Reading a nanobody interface on a Crp-type protein

The surface this nanobody covers is made of two helical stretches and the strands and loops beside them, mixing charged, polar and hydrophobic side chains. It belongs to an HTH crp-type domain-containing protein from a Bacteroidota bacterium, perhaps shown as a single domain.

Target: MFGFNIIKRYCDQNTDLLGTLHTILYNQINGRMATTLLYIDSFKQDYPEIFQLLSRKDIANFAGTSTESAVKLLKTVEKDGLIQLIEKNISIINYEALTEISKRG

Starting nanobody: EVQLVESGGGLVQPGGSLRLSCTASGMISNIRSMGWYRQAPGNQRELAATINYEGNTYYADSVKGRFTISRDKNTVYLQMNSLKPEDTAVYYCHLTLREEGYDLGHYWGQGTQVTVSS

Backbone model:
Amino acid sequence: MFGFNIIKRYCDQNTDLLGTLHTILYNQINGRMATTLLYIDSFKQDYPEIFQLLSRKDIANFAGTSTESAVKLLKTVEKDGLIQLIEKNISIINYEALTEISKRG
Amino acid sequence: EVQLVESGGGLVQPGGSLRLSCTASGMISNIRSMGWYRQAPGNQRELAATINYEGNTYYADSVKGRFTISRDKNTVYLQMNSLKPEDTAVYYCHLTLREEGYDLGHYWGQGTQVTVSS
């Protein structure tokens, strides 16, 4: 049981560190995601269906995050009313708020 | 220079209606969205309704079913029905443009007072 206690303490320390790092990275990722969405939206004038051509993996790569994190962030900003996820399109609703979030990244 | 001219505010009894309008003028190109924010005394400014260039609309939960936003070219309208005292606020028109170099321009009206009181 001695070795189990050492392993458990190591896992607890890593869990605390990962939690802190996750909070820091989450704030940066929110800003990078907002910047990514605004950047891609800027091409809609010339390429109206550009979001339909990009997978969630593509968007995640632009934002520098995992696909899972990008999907979660998209759902969060949709729940907050900043975007609408419409079939294959992402429609920006609240440009003011999304712009303010982008300044944090 | 971009200017927003608001009209239609005023005093109304509970259950009444008002129609706000806001016209954008000046060097207007590539409108991304137009909408209405409101700020009650002591509160932060909140988005009440918006419509983007794709025709997609959003309404705050507090106004859904009572307010209708629409847009005709450079003019945005807010039809406000079944008004309640808690709708009392200064209503600000907001415009987002795509400007030169793909930057966004954010513009605000001066605000129009809506007061709902018996």

Structures and outcomes here are all computed, with each change judged from a modelled interface and nothing measured. Numbering is sequential along each chain, not by an antibody scheme. Changes and numbered positions always refer to the binder, and each mutant is built from the running best and compared with it.

The first mutant changes Y to F at position 53, in CDR2 against target K44, and E to G at position 100, a CDR3 site without steady contact. Is it predicted to retain, exceed or fall short of the starting binding? It exceeds it and becomes the running best. Binder F53 still lies against K44, so the hydroxyl seems dispensable, while G100 remains unengaged. The contacts do not explain the gain.

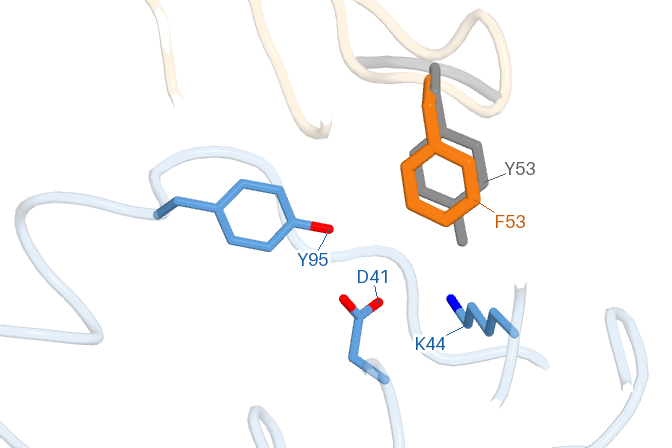
Y to F at position 53 near target D41, K44 and Y95, with the old side chain gray, the new orange and target residues blue. Throughout, dashed lines are the polar contacts of just the one model drawn; the description keeps to bonds found in a majority of the models.

Take F to V at position 53, beside target K44, and Y to F at position 102, where CDR3 meets target Y39. Is modelled binding better? No, far worse. No reliable arrangement emerges, so either the lost ring or the lost hydroxyl could be responsible.

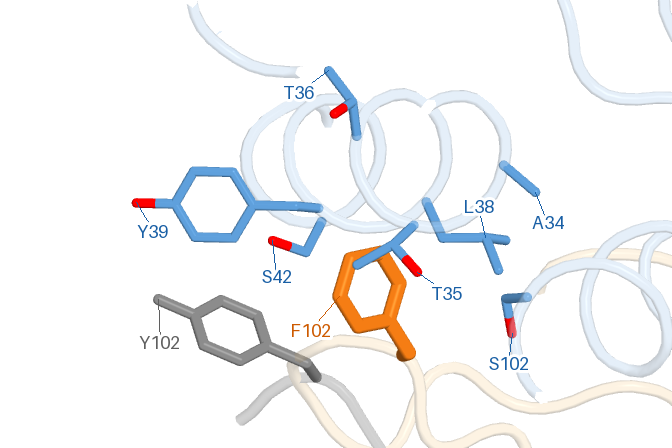
Y to F at position 102, overlaid on the earlier pose near target T35, L38 and Y39.

In CDR3, position 104 grazes target L38, Y95 and T99, while position 106 touches Y95 and hydrogen-bonds to T99. Do L to F at position 104 and H to Y at position 106 make the predicted association less stable? No, stability is about the same, and neither is kept. Both rings add contacts, but binder R98 loses its salt bridge to target D41, perhaps cancelling the benefit.

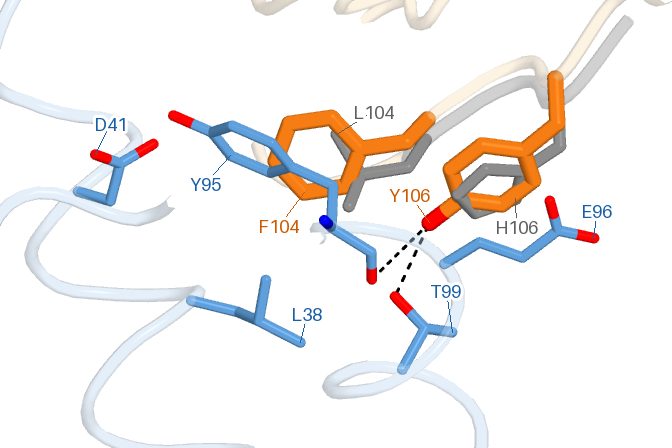
L to F at position 104 and H to Y at position 106 near target L38, Y95 and T99.

In CDR1, positions 32 and 33 both touch target Y95, and the arginine at 32 also salt-bridges target D41. Do R to Y at position 32 and S to T at position 33 weaken or strengthen the predicted grip? They weaken it greatly, and the binder cannot be placed with confidence. Exchanging a flexible cation for a bulky ring is the more drastic change and the likelier cause.

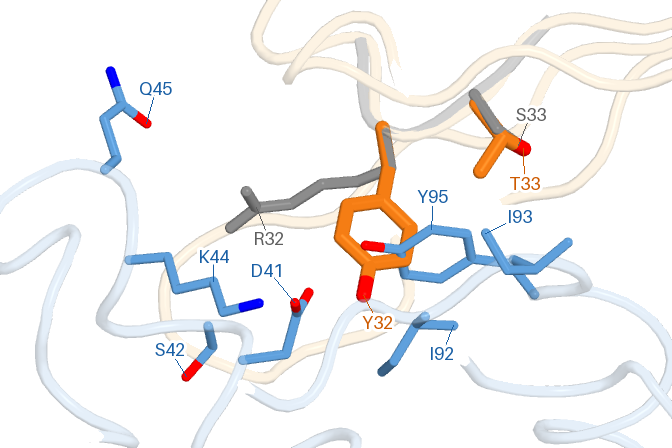
R to Y at position 32 and S to T at position 33, overlaid on the earlier pose near target D41 and Y95.

Now pair S to T at position 33 with H to Y at position 106, both neighbors of target Y95. Is an improvement predicted? Yes, and both carry forward. Binder T33 stays against Y95, while Y106 keeps the bond to target T99, reaches E96 and hydrogen-bonds to the Y95 backbone. Fuller enclosure of that tyrosine may help, though neither change is tested alone.

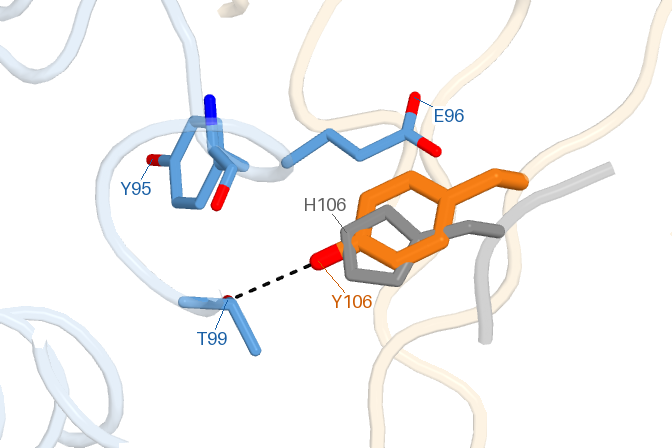
H to Y at position 106 near target Y95, E96 and T99.

Next come R to L at position 32, the partner of target D41 and Y95, and N to H at position 56, which hydrogen-bonds from CDR2 to target S91. Does predicted binding hold, rise or fall? It roughly holds, and the running best stays. Leucine keeps the Y95 contact without the salt bridge, while histidine bonds to S91 and rests on target I86. Either the bridge is dispensable here or histidine compensates.

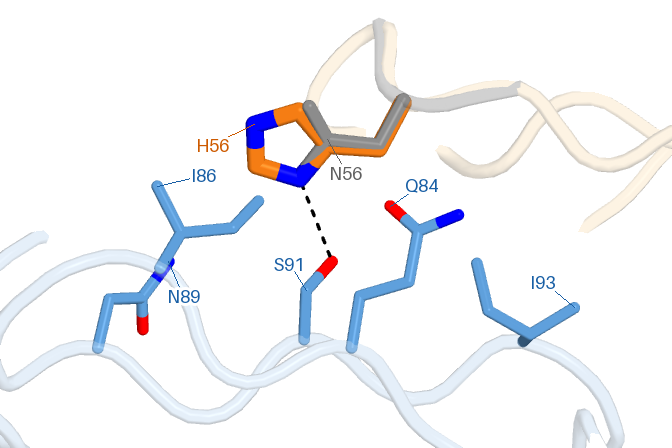
N to H at position 56 near target I86 and S91.

Consider N to S at position 30, a CDR1 hydrogen-bond partner of target Q45, and Y to K at position 106, against target Y95, E96 and T99. Is the binder expected to bind better? No, far worse. Serine only skims Q45, and lysine touches just E96, without a salt bridge. A nearby opposite charge may be a poor substitute for the ring, though the lost Q45 bond could also matter.

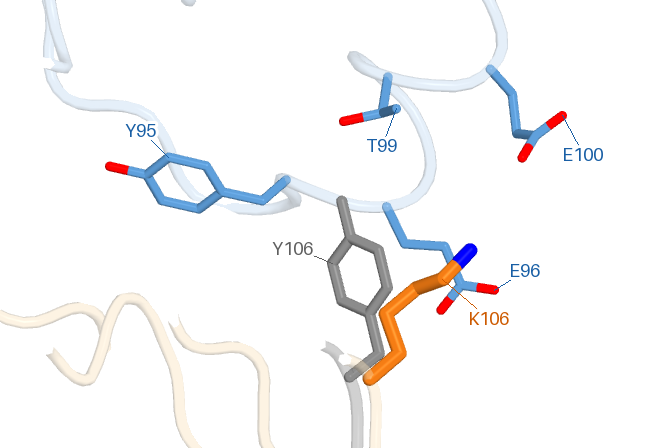
Y to K at position 106 near target Y95, E96 and T99.

Try G to P at position 101, which brushes target S42, and L to F at position 104, against target Y95. Is the modelled association less stable? No, it is more stable, and this becomes the running best. Binder F104 spans target L38 and Y95, and binder Y102 gains target T35, although hydrogen bonds to E96 and T99 disappear. Proline makes little contact but may stiffen CDR3, which could explain why phenylalanine accompanies a gain now and not earlier.

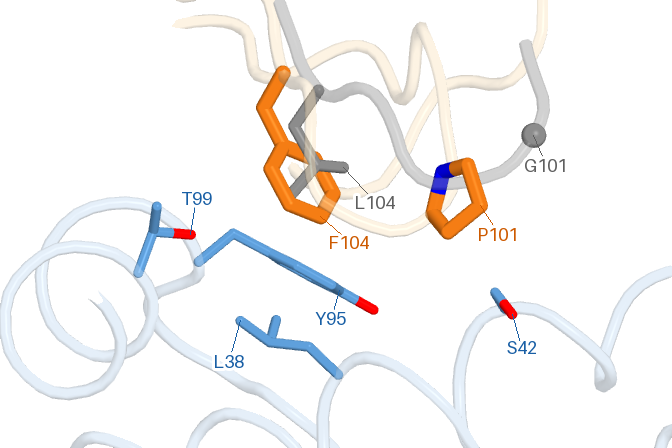
G to P at position 101 and L to F at position 104 near target L38, S42 and Y95.

Position 56 touches target I86 and bonds to S91, while position 98 in CDR3 salt-bridges target D41 and touches S42. What do N to F at position 56 and R to G at position 98 do to the predicted grip? They weaken it sharply. Phenylalanine covers I86 and S91 but cannot hydrogen-bond, glycine loses steady contact, and binder T57 releases target Q84. Losing polar anchors in two loops probably accounts for the drop.

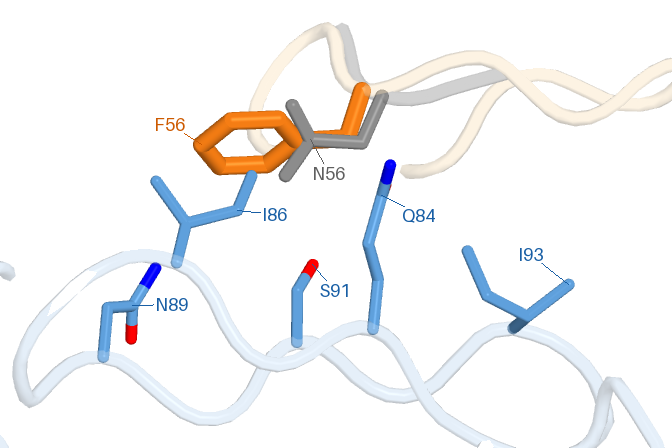
N to F at position 56 near target Q84, I86 and S91.

Would N to D at position 52, which bonds from CDR2 to target S91 and the I92 backbone, and Y to I at position 102, across target T35, L38 and Y39, be a predicted improvement? No, a step backward. Aspartate lacks the amide hydrogen donor and loses the I92 bond, while binder E54 and N56 lose their bonds to S91. Isoleucine no longer reaches T35. Either disruption could contribute.

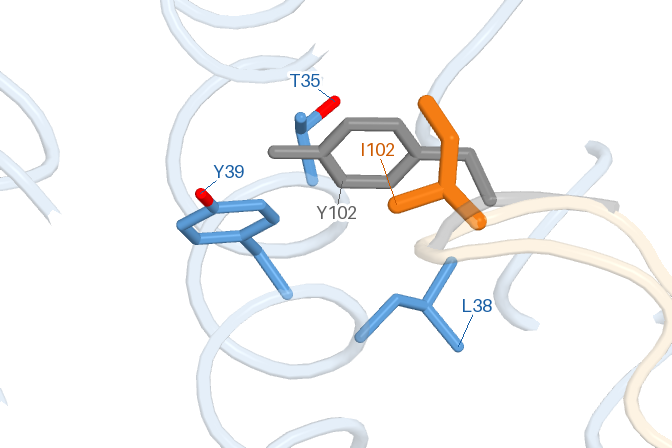
Y to I at position 102 near target T35, L38 and Y39, with the old binder overlaid on the new pose.

The next mutant has N to K at position 56, by target I86 and S91, and T to A at position 96, where CDR3 touches target Y95. Does its computed binding match, exceed or fall short of the running best? It falls short. Lysine keeps only I86, and alanine makes no steady contact, plausibly because one is too long for the S91 bond and the other too short for Y95.

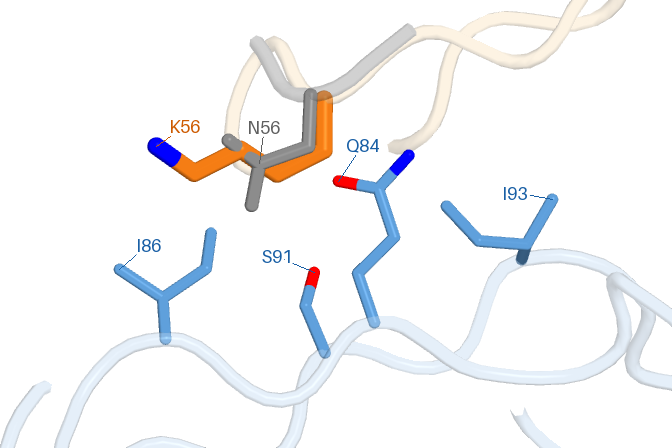
N to K at position 56 near target I86 and S91.

Combine R to L at position 32, beside target D41 and Y95, with Y to S at position 106, beside Y95 and E96. Is predicted binding better? No, worse. The salt bridge goes, and serine leaves Y95 and scarcely reaches E96. Since leucine appeared earlier in a neutral mutant, the missing ring is the stronger suspect.

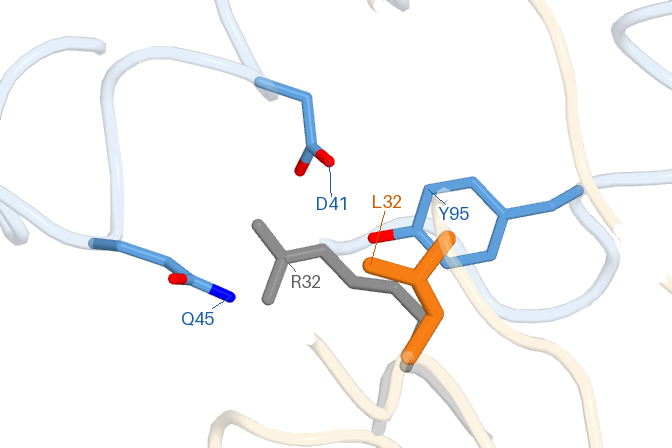
R to L at position 32 near target D41, Q45 and Y95.

Do T to Y at position 33, against target Y95, and N to S at position 56, against target I86 and S91, destabilize the modelled association? Yes, severely, leaving no trustworthy placement. Tyrosine may overcrowd a site that accepts small residues, and serine may be too short, but there are no contacts to decide between them.

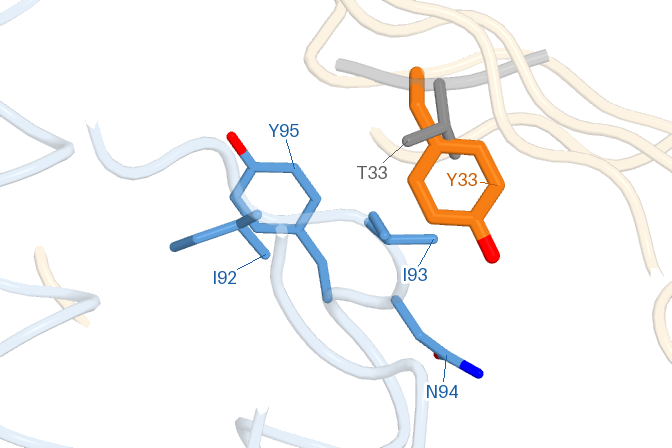
T to Y at position 33 near target I93, N94 and Y95.

Position 57 in CDR2 bonds through its backbone to target Q84, and position 101 lightly brushes target L38 and S42. Do T to I at position 57 and P to Y at position 101 loosen or tighten the predicted grip? They loosen it. The Q84 bond survives and tyrosine gains target Y39 and S42, so the contacts do not explain the decline. Proline's restraint on the loop may be worth more than the added surface.

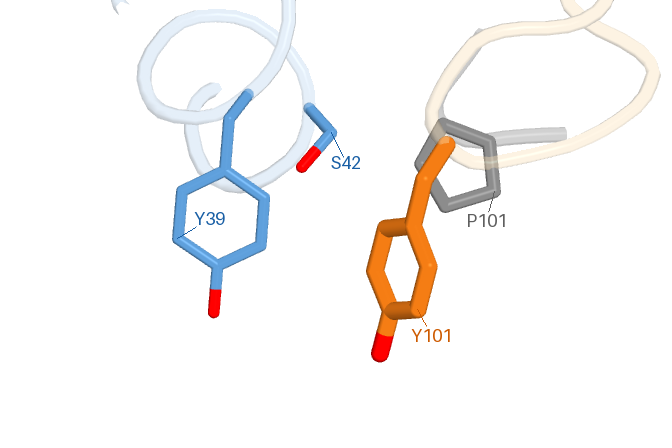
P to Y at position 101 near target Y39 and S42.

Is an improvement expected from R to F at position 32, by target D41 and Y95, with T to P at position 57, by target Q84? No, a large step backward. Phenylalanine touches target Q45 and Y95 but forfeits the salt bridge. Proline has no backbone NH to donate, and the Q84 bond disappears along with bonds from binder N52 and E54, suggesting a wider disturbance of CDR2.

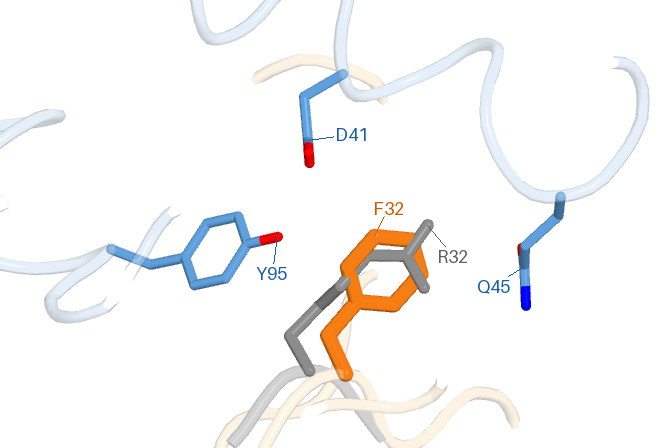
R to F at position 32 near target D41, Q45 and Y95.

Two binder arginines salt-bridge target D41. With R to Y at position 32 and R to L at position 98, is predicted binding retained, exceeded or reduced? It is greatly reduced, with no dependable model of the complex. Earlier mutants that lose one bridge can break even, so D41 may need at least one positive partner, though tyrosine at 32 may itself fit badly.

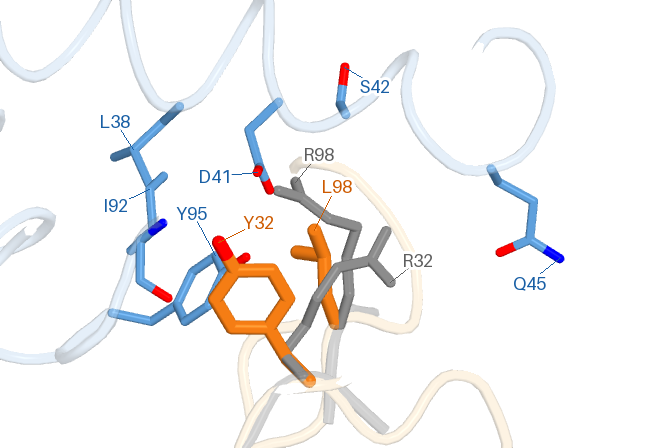
R to Y at position 32 and R to L at position 98, overlaid on the earlier pose near target D41, S42 and Y95.

Position 54 in CDR2 salt-bridges target K44 and bonds to N89 and S91, though it also lies near the like charge of D41. Does E to T at position 54, with Y to H at position 102 over target T35, L38 and Y39, improve modelled binding? No, it is far worse. Threonine merely grazes target P48, histidine has no steady contact, and CDR2 loses its bonds to target I92 and Q84. Both loops appear to lose their footing.

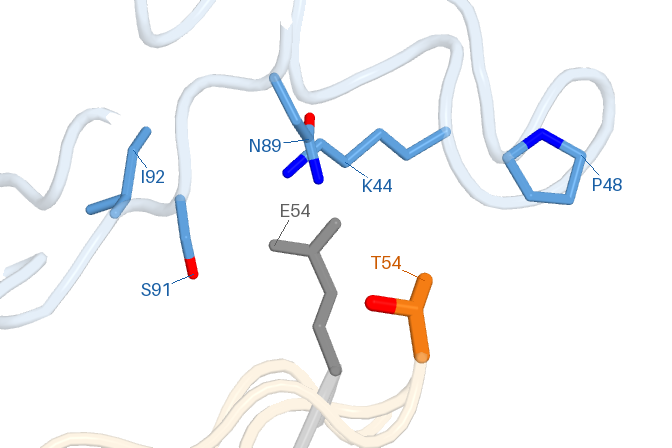
E to T at position 54 near target K44, P48, N89 and S91.

Do E to Q at position 54, the partner of target K44, N89 and S91, and Y to W at position 106, against target Y95 and E96, make the predicted association less stable? Yes, much less. Tryptophan keeps its contacts and adds target T99, but glutamine bonds instead to the target P48 backbone, and binder N52, N56 and T57 each lose a hydrogen bond. Glutamine nearly matches glutamate in shape, so the negative charge probably organizes this network.

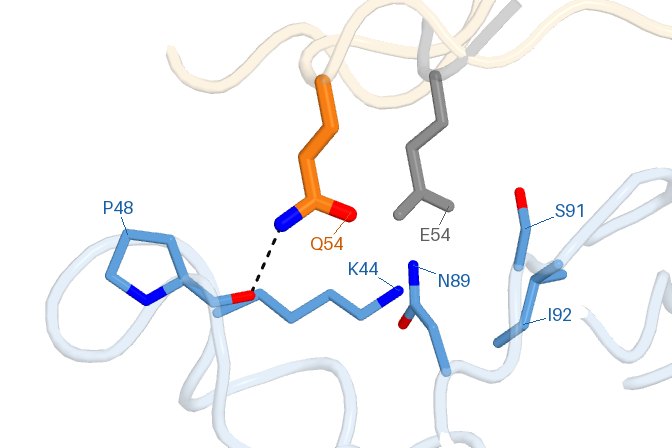
E to Q at position 54 near target K44, P48, N89 and S91.

Do T to S at position 33, against target Y95, and Y to Q at position 102, across target T35, L38 and Y39, weaken or strengthen the computed grip? They weaken it. Serine only brushes target I93 and Y95, and glutamine trades broad contact for one bond to the T35 backbone. Hydrogen bonds to target E96 and T99 return, but apparently cannot replace the lost packing.

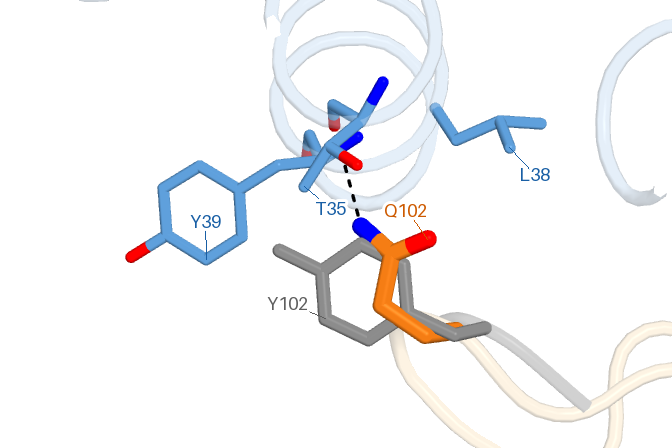
Y to Q at position 102 near target T35, L38 and Y39.

The overall best is the eighth mutant, predicted to bind far better than the start, with a confidently modelled interface. It carries binder T33, F53, G100, P101, F104 and Y106.

Its sequence: EVQLVESGGGLVQPGGSLRLSCTASGMISNIRTMGWYRQAPGNQRELAATINFEGNTYYADSVKGRFTISRDKNTVYLQMNSLKPEDTAVYYCHLTLREGPYDFGYYWGQGTQVTVSS

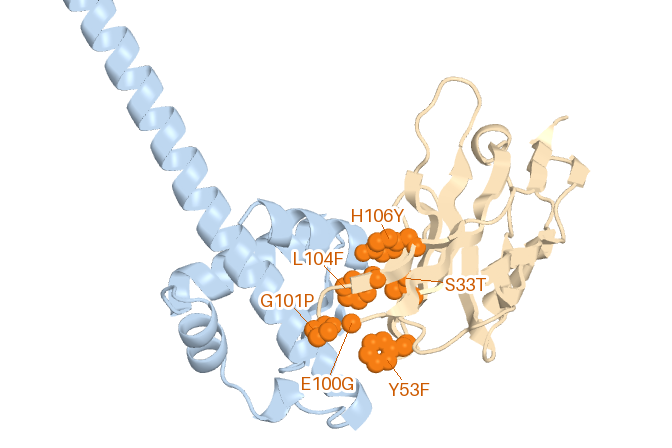
The final complex, with the target pale blue, the binder pale orange and side chains that differ from the start as orange spheres.

Because every mutant pairs two changes, what this target wants remains an inference. The predictions favor surrounding target Y95 with threonines at positions 33 and 96 and aromatic rings at 104 and 106, with tyrosine at 102 covering target T35, L38 and Y39 and proline at 101 beside it. They favor arginines at 32 and 98 facing target D41, although leucine at 32 can be tolerated.

Along the target's strands, the predictions favor a precise polar network: glutamate at 54 for K44, N89 and S91, asparagine at 52 for S91 and I92, asparagine or possibly histidine at 56, and an intact backbone bond from 57 to Q84. Phenylalanine at 53 rests against target K44. They disfavor neutralizing position 54, stripping both positive charges from around D41, putting rings at 32 or 33 or proline at 57, and replacing the tyrosines at 102 and 106 with smaller or flexible polar side chains.